A tyrosine sits on a strand at the edge of this binding site, and the starting binder lays a strand of its own alongside it. The target is a cytidine deaminase from the Patescibacteria group, and the binder is a 63-residue minibinder. Every structure and binding effect here is computed, and none is measured.

Target sequence: MPIHPMKKREIILSYEEYESMSELSIEEQTLAERALLARENAYAPYSHFSVGAALITREGKTYVGCNQENVNFKGSCAERVALDSAATAGEKAHITTIAIAGGPLIDEKFSQQMHDPISPCGQCRQDLREVEDLGGRPLTVLLLSERKILRFQGIEDLLPFGVGPKDLGGRLLRGKS

Starting binder: RIYEIRLLLDDEELYRFQQFLDENDYAYDFPPFGSKFSGDQEKNLKKFAEILRENGFEASPSF

Predicted complex (target, then binder):
């Protein structure tokens, strides 16, 4: 039947915005606090951008990570450290939620420079998508900041855009963790 | 508040959309939704929808 086989479908990408962590569930608030704590141990002398991540499994087990850089720029992303820990424990397919917090590395100004959420990089988004596929359900992603929190149900809703390459030269973000 | 972007795509357009994201490094190099630079999700979605329309995609923001 050669109807025009190109029937269009509606694809909807959506997310939620909250003003503070107090609007999240207690479990999500606890996880967010773990991500913030993990960030404090980041080693980012080259990018000056520290990131912490915390994930939880459906059994309630938590794994954390922070970015660890080296001079060759082959360091570990916070998300990857947390994911690899859960995977080593055999729980990669059990992950339900991940919280991510990051910003410029200025100790006393950390919270002010975390005013906007940050997204996982493309590699970490791919890693998270594979986790989601293994688990068979949408992964909840919390992008934390002092001013707002973005909450996503499913990795495919997490699109990178905004003041992209046209506004900033595209590669000005080489300091991302 | 809930923010959405809607696309109307056939299978060929979906493939082209994925290629567009890859070719422009949207999947790998950019902060999402203007987090670091603007913080305004309405503005970010409107801007992204405009970029998509300029590149031939049927896209609209909702919030």
């Amino acid at each position: 039947m050669p109807i025009h086989p190109m029937k269009k479908r509606e694809i909807i990408l959506s997310y939620e915005e909250y003003e503070s962590m107090s609007e999240l569930s207690i479990e999500e608030q606890t996880l967010a606090e773990r991500a913030l704590l993990a960030r404090e141990n980041a080693y980012a002398p080259y990018s000056h951008f520290s990131v912490g991540a915390a994930l939880i499994t459906r059994e309630g087990k938590t794994y954390v990570g922070c970015n660890q850089e080296n001079v060759n720029f082959k360091g570990s992303c916070a998300e990857r450290v947390a994911l690899d820990s859960a995977a080593t424990a055999g729980e990669k397919a059990h992950i339900t939620t991940i919280a991510i917090a990051g910003g410029p590395l200025i100790d006393e100004k950390f919270s002010q420079q975390m005013h906007d959420p940050i997204s996982p990089c493309g590699q970490c988004r791919q890693d998270l998508r594979e986790v989601e596929d293994l688990g068979g359900r949408p992964l909840t992603v919390l992008l934390l900041s002092e001013r707002k929190i973005l909450r996503f149900q499913g990795i495919e809703d997490l699109l990178p855009f905004g003041v992209g390459p046209k506004d900033l030269g595209g590669r000005l973000l080489r300091g991302k963790s | 508040r809930i923010y959405e972007i809607r696309l109307l795509l056939d299978d060929e357009e979906l493939y082209r959309f994925q290629q567009f994201l890859d070719e422009n490094d949207y999947a790998y190099d950019f902060p999402p939704f203007g987090s670091k630079f603007s913080g305004d999700q309405e503005k970010n979605l409107k801007k992204f929808a405009e970029i998509l329309r300029e590149n031939g995609f049927e896209a609209s923001p909702s919030f």

The binder's first strand pairs with target residues R9 to E17, including that tyrosine, Y15. A binder loop reaches toward the target's R125 and F152. Each variant makes a few changes to the template, the best design so far.

## Variant 1: I5→W, F30→V, K47→Y

Binder I5 packs against target L13, F30 against target P160, and K47 has no lasting contact. Does this variant bind more or less avidly?

Result: Much less avidly, the prediction says. W5 still meets target L13, but V30 loses touch, the pose shifts, and hydrogen bonds to target R125 and K148 disappear. Either the bulkier strand residue or the smaller loop residue could be responsible.

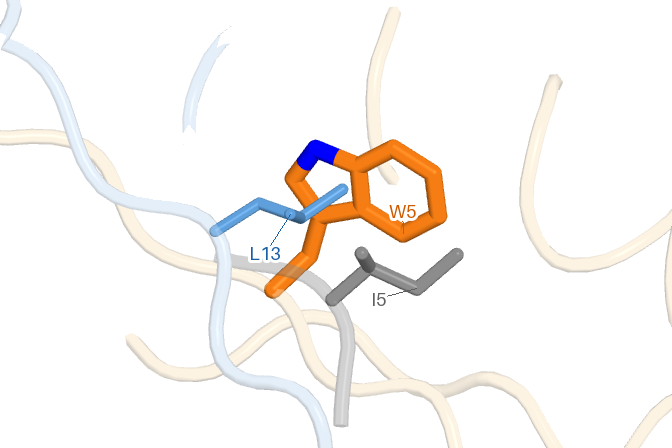
I5→W beside target L13, with the old side chain gray, the new one orange and target residues blue. Dashes in these pictures mark polar contacts in a single prediction; some don't hold up in repeat predictions, and the text doesn't count them.

## Variant 2: L8→M, Y28→L

Binder L8 lies against target K8 and E10, and Y28 against target G122. Is binding lost with these changes?

Result: No, predicted binding is preserved, and the template stays. In a shifted pose, M8 also reaches target R9, while L28 only grazes the target. The ring at 28 seems dispensable.

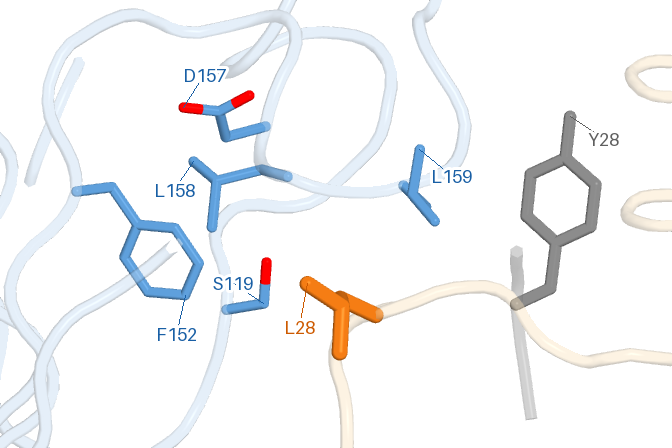
Y28→L near target S119, F152 and L158, with the old binder overlaid on the new pose.

## Variant 3: D10→L, F33→Y, F48→L

Binder D10 touches target M6 and K8, F33 touches target F152, and F48 makes no steady contact. With these changes, would the binder hold on more firmly?

Result: No, less firmly in the model. Y33 reaches more residues, including target L150 and L158, but binder E13 loses its salt bridge to target K8. A broader contact patch does not guarantee a better design.

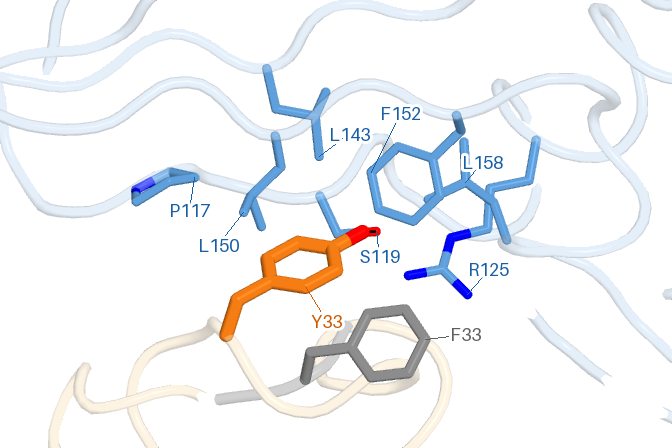
F33→Y among target S119, L150, F152 and L158.

## Variant 4: R6→H, L14→I

Binder R6 forms a salt bridge with target E10 and packs on target I12, while L14 just brushes target I11. Keep, cut, or indifferent?

Result: Keep; predicted binding improves, and this becomes the template. H6 hydrogen-bonds to target E10 and still covers I12, and I14 settles against target I11 as the pose shifts. Snugger hydrophobic packing may help, though the two changes cannot be separated.

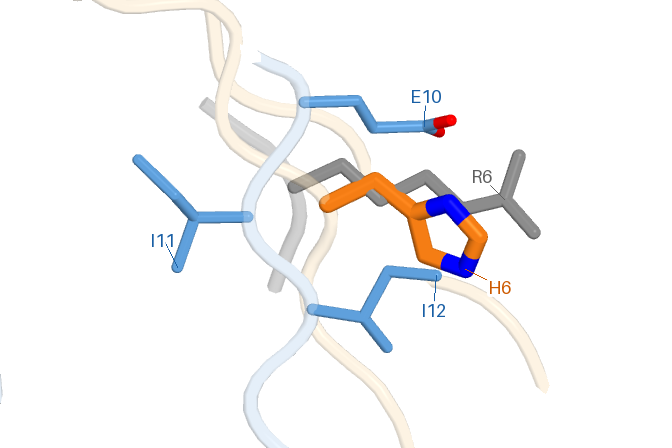
R6→H beside target E10, I11 and I12.

## Variant 5: I14→Y, F33→A, L45→E

Binder I14 rests on target I11, and L45 grazes target Y15. F33 now fills a mostly hydrophobic patch that includes target L143, L150, F152 and L158. Is binding up, down, or flat?

Result: Sharply down, as modelled. Y14 still reaches target I11, but A33 hardly touches anything and E45 loses contact. Emptying the patch is a plausible cost, as is putting a charge in place of a helix leucine.

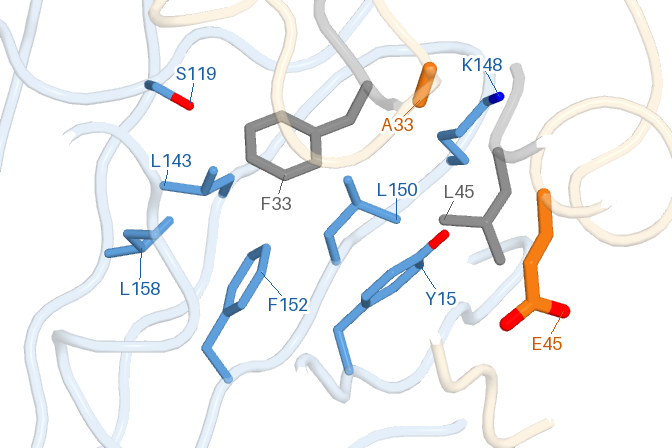
F33→A and L45→E, with target Y15, L143, L150 and F152.

## Variant 6: Y3→F, E4→A, D29→L

Binder Y3 packs on target Y15 and hydrogen-bonds to target E17. E4 lies over target I12 and S14, and D29 skims target R125. What happens to affinity?

Result: Predicted affinity holds steady, so the template stands. The pose shifts, with F3 keeping its packing and backbone pairing, A4 touching only target S14, and L29 making no steady contact. The tyrosine hydroxyl looks optional.

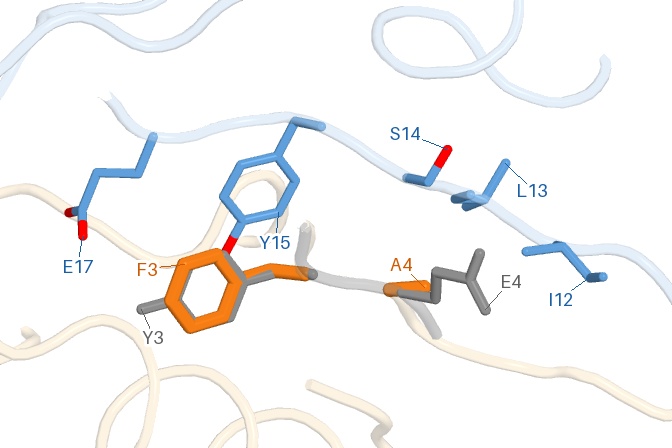
Y3→F and E4→A along target I12 to Y15 and E17.

## Variant 7: E4→P, E12→K

Binder E4 sits in the paired strand over target I12 and S14, while E12 has no regular partner. Does the binder bind more or less avidly?

Result: Far less avidly, it seems, with no reliable pose predicted. Proline lacks a backbone NH and tends to distort strands, which makes it the likelier culprit, though the charge reversal may contribute.

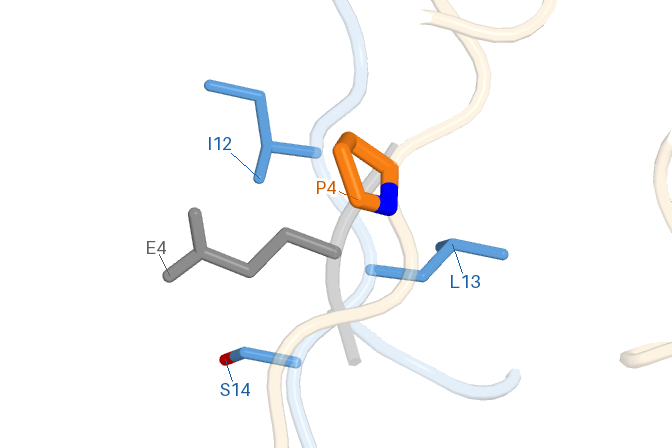
E4→P opposite target I12, L13 and S14.

## Variant 8: L7→D, L8→E, I14→L

Binder L7 pairs its backbone with target I11, which I14 also touches, and L8 packs on target K8 and E10. Is binding lost?

Result: Yes, predicted binding declines steeply, and no trustworthy pose emerges. Two acids replace hydrophobic strand residues near target E10, perhaps repelling it or destabilizing the binder's strand.

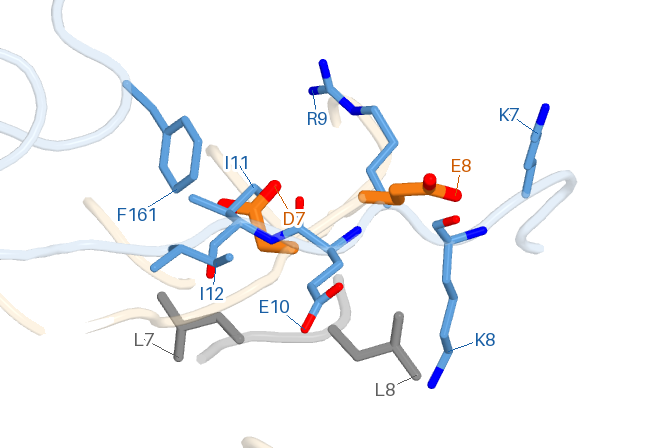
L7→D and L8→E near target K8 to I12, overlaid on the template's pose.

## Variant 9: E13→D, Y28→I, F33→M

Binder E13 forms a salt bridge with target K8, Y28 touches target C121, and F33 occupies the hydrophobic patch. Would these changes give a firmer hold?

Result: No, the computed hold is about as firm as before, and the changes are dropped. D13 keeps the salt bridge, I28 loses contact, and M33 packs on target P117, S119 and L150. Position 33 apparently need not be aromatic.

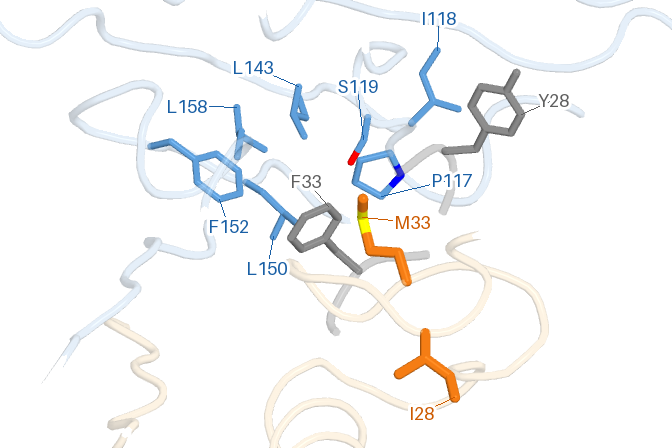
F33→M and Y28→I, with target P117, S119, L150 and F152.

## Variant 10: D10→M, Q18→G, L45→E

Binder D10 touches target K8, Q18 lies against target F161, and L45 brushes target Y15. Keep, cut, or indifferent?

Result: Cut; predicted binding is far worse, with no dependable pose. Glycine and a new charge could each unsettle a binder helix, and an acid beside target K8 is gone too.

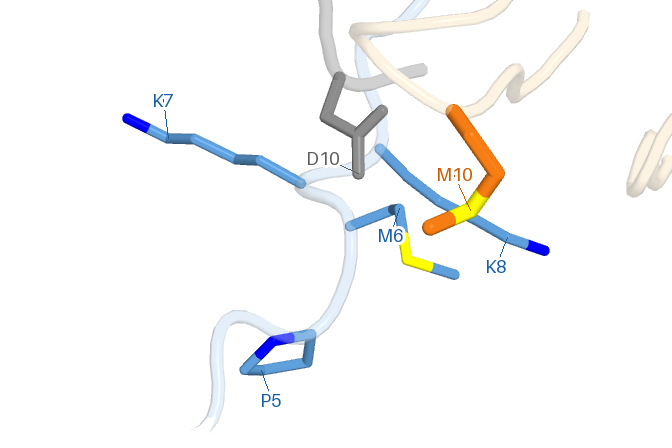
D10→M near target P5, M6, K7 and K8.

## Variant 11: E4→Y, L7→N, F33→Y

Binder E4 covers target I12 and S14, L7 pairs with target I11, and F33 sits among target L143, L150 and F152. Up, down, or flat?

Result: Far down in the prediction, which finds no convincing pose. Both polar replacements for L7 have now accompanied this outcome, suggesting that the strand needs a hydrophobic residue there. Neither was tested alone.

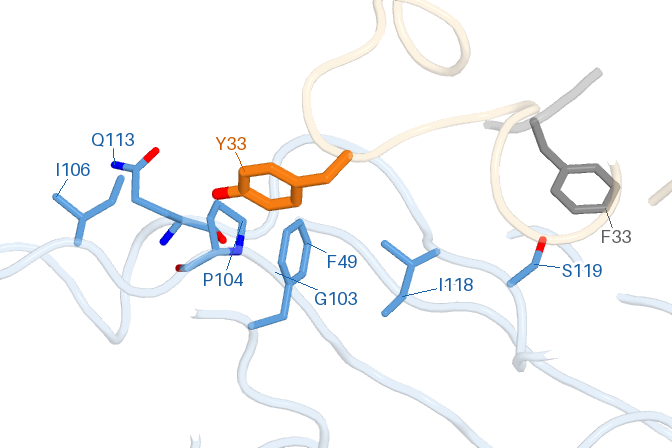
F33→Y with target F49, I118 and S119, overlaid on the template's pose.

## Variant 12: D10→Y, E13→S

Binder D10 and E13 both meet target K8, the latter through a salt bridge. What happens to affinity?

Result: Predicted affinity falls a long way. Y10 packs on target M6 and K8, but S13 makes no steady contact and binder I14 comes off target I11. Removing both acids from around a lysine probably costs more than the ring repays.

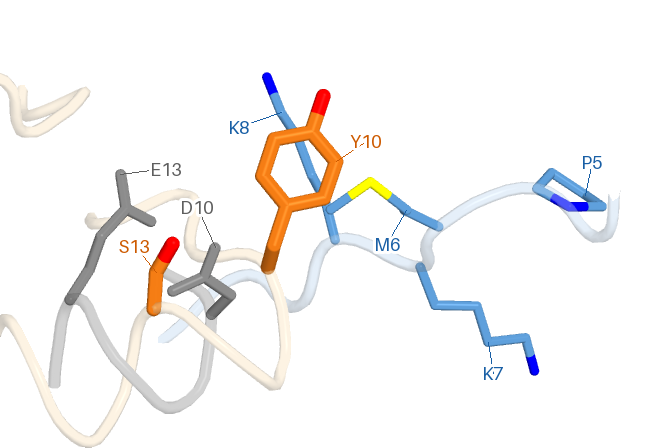
D10→Y and E13→S near target M6, K7 and K8.

## Variant 13: Q41→S, E58→D

Binder Q41 hydrogen-bonds to target Y15 and packs on it, along with target E17 and L150. E58 forms another salt bridge with target K8. More avid or less?

Result: Apparently neither; predicted binding looks unchanged, as is the template. S41 hydrogen-bonds to target Y15, E17 and K148, while D58 loses the bridge. That bridge may be expendable, or the new bonds may compensate.

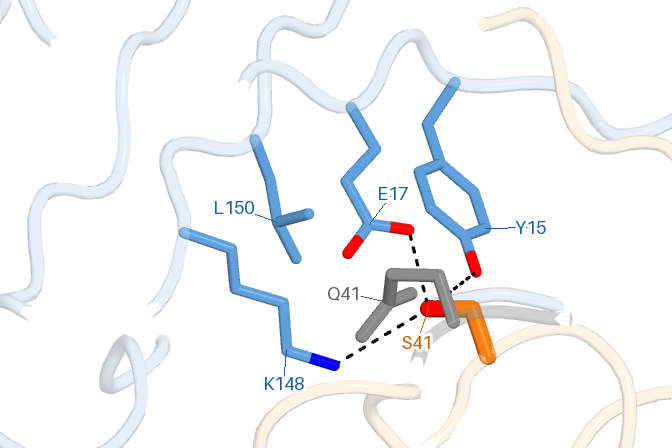
Q41→S among target Y15, E17, K148 and L150.

## Variant 14: E4→R, E12→N

Binder E4 packs on target I12 and S14, and E12 has no steady contact. Is binding lost?

Result: No, it is preserved in the model, and the template stays. R4 covers the same residues, and N12 touches target M6. Charge seems unimportant at position 4, and E12 looks replaceable, which adds to the suspicion of proline in variant 7.

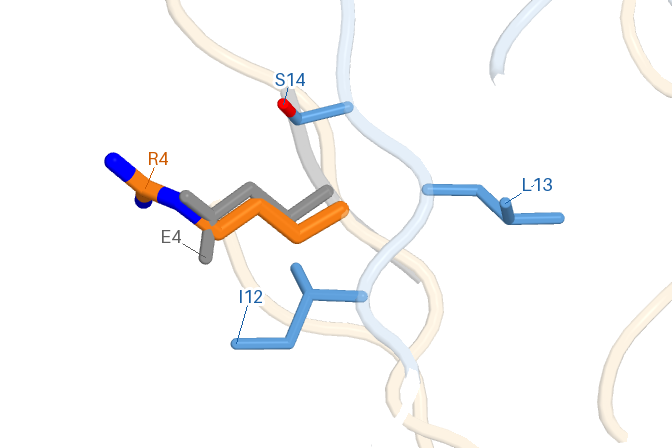
E4→R across from target I12, L13 and S14.

## Variant 15: Y15→E, L21→E, F33→L

The binder's own Y15 has no lasting target contact. Its L21 rests on target P160, and F33 lies in the hydrophobic patch. Would these changes tighten the hold?

Result: Yes, a firmer hold is predicted, and this becomes the template. Neither glutamate contacts the target steadily, while L33 packs on target P117 and L150. The pose shifts, bringing binder F30 onto target S14 and Y15 and binder D29 into a salt bridge with target R125. The smaller leucine may leave room for this, but no single change can claim the gain.

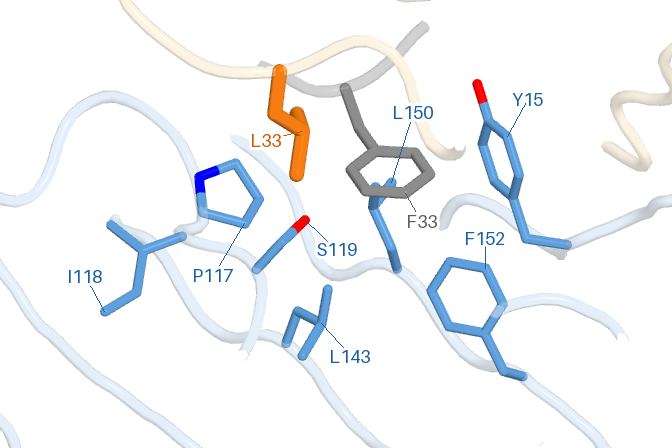
F33→L among target Y15, P117, L150 and F152.

## Variant 16: E4→P, E15→T, F30→K

Binder E4 lies over target I12 and S14, and E15 has no steady partner. F30 now packs on target L13, S14, Y15 and F152, with a backbone hydrogen bond to target R125. Keep, cut, or indifferent?

Result: Cut; computed binding worsens greatly, leaving no credible pose. Proline again interrupts the strand, and lysine puts a charge where a ring met largely hydrophobic neighbors. Either might be enough.

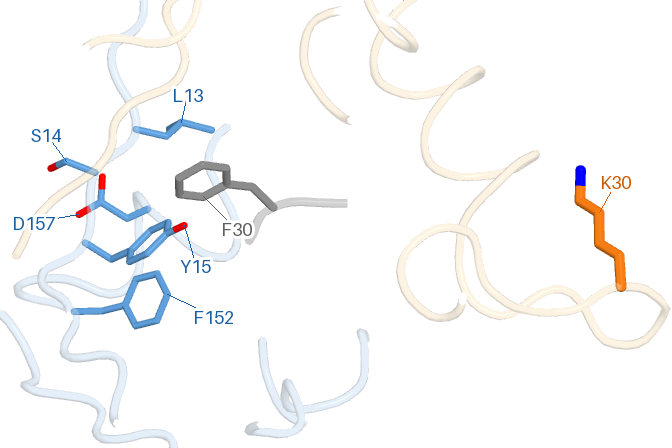
F30→K near target L13, Y15 and F152, overlaid on the template's pose.

## Variant 17: E4→R, L9→F, E13→L

Binder E4 touches target I12 and S14. L9 pairs with target R9 and packs on target I11, and E13 bridges to target K8. Up, down, or flat?

Result: Steeply down, by prediction. R4 keeps its contacts and F9 reaches target F161, but L13 loses the salt bridge and binder D10 leaves target K8. Since R4 was tolerated earlier, the missing acid or crowding by F9 is the likelier cause.

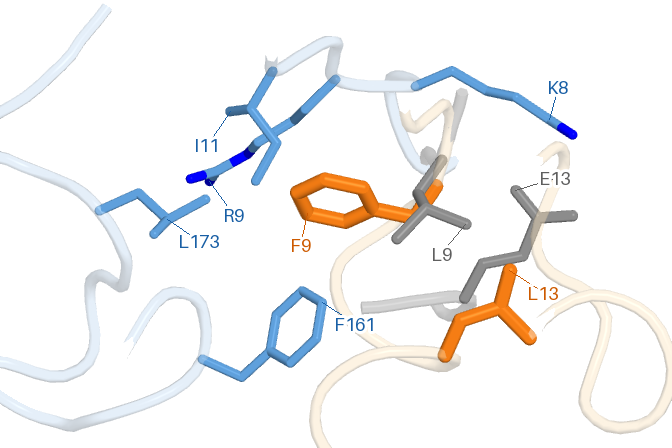
L9→F and E13→L near target K8, R9, I11 and F161.

## Variant 18: L8→F, P32→V, G39→K

Binder L8 packs on target K8, R9 and E10, and P32 grazes target Y15. The backbone of G39 hydrogen-bonds to target K148. What happens to affinity?

Result: Predicted affinity drops heavily. F8 no longer touches target R9, V32 moves onto target S119, and K39 loses the hydrogen bond and lands near target R147. Charge repulsion and a reshaped loop may both hurt, as binder F30 and P31 also lose packing.

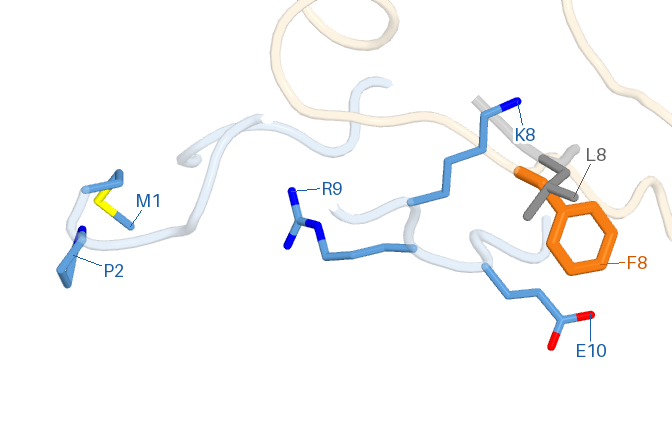
L8→F beside target K8, R9 and E10.

## What the target wants

The best design is variant 15, carrying R6→H, L14→I, Y15→E, L21→E and F33→L. It is predicted to bind far better than the start, with a confidently modelled interface.

Final binder: RIYEIHLLLDDEEIERFQQFEDENDYAYDFPPLGSKFSGDQEKNLKKFAEILRENGFEASPSF

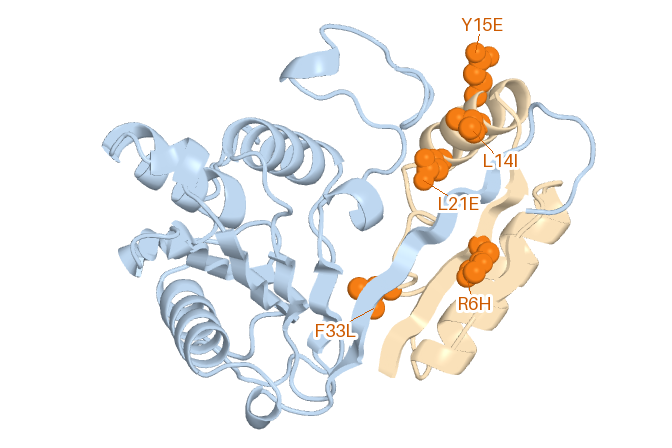
The final complex, with the target pale blue, the binder pale orange and changed side chains as orange spheres.

The predictions favor an unbroken binder strand, positions 1 to 9, paired with target R9 to E17. They favor a ring at 3, histidine at 6, and aliphatic side chains at 5, 7, 8 and 9, with isoleucine at 14 against target I11. Position 4 accepts alanine or either charge.

Near target K8, the models prefer acids at binder positions 10 and 13. In the loop, they favor phenylalanine at 30 against target Y15 and F152, and a medium-sized hydrophobic residue at 33 against target L150. Binder D29 meets target R125 and Q41 bonds to target Y15, though both look replaceable in earlier templates.

Because changes came in groups, these preferences are inferences. The predictions argue against proline in the strand, polar residues at 7, alanine or tyrosine at 33, glutamate at 45, and a positive charge at 39 near target R147.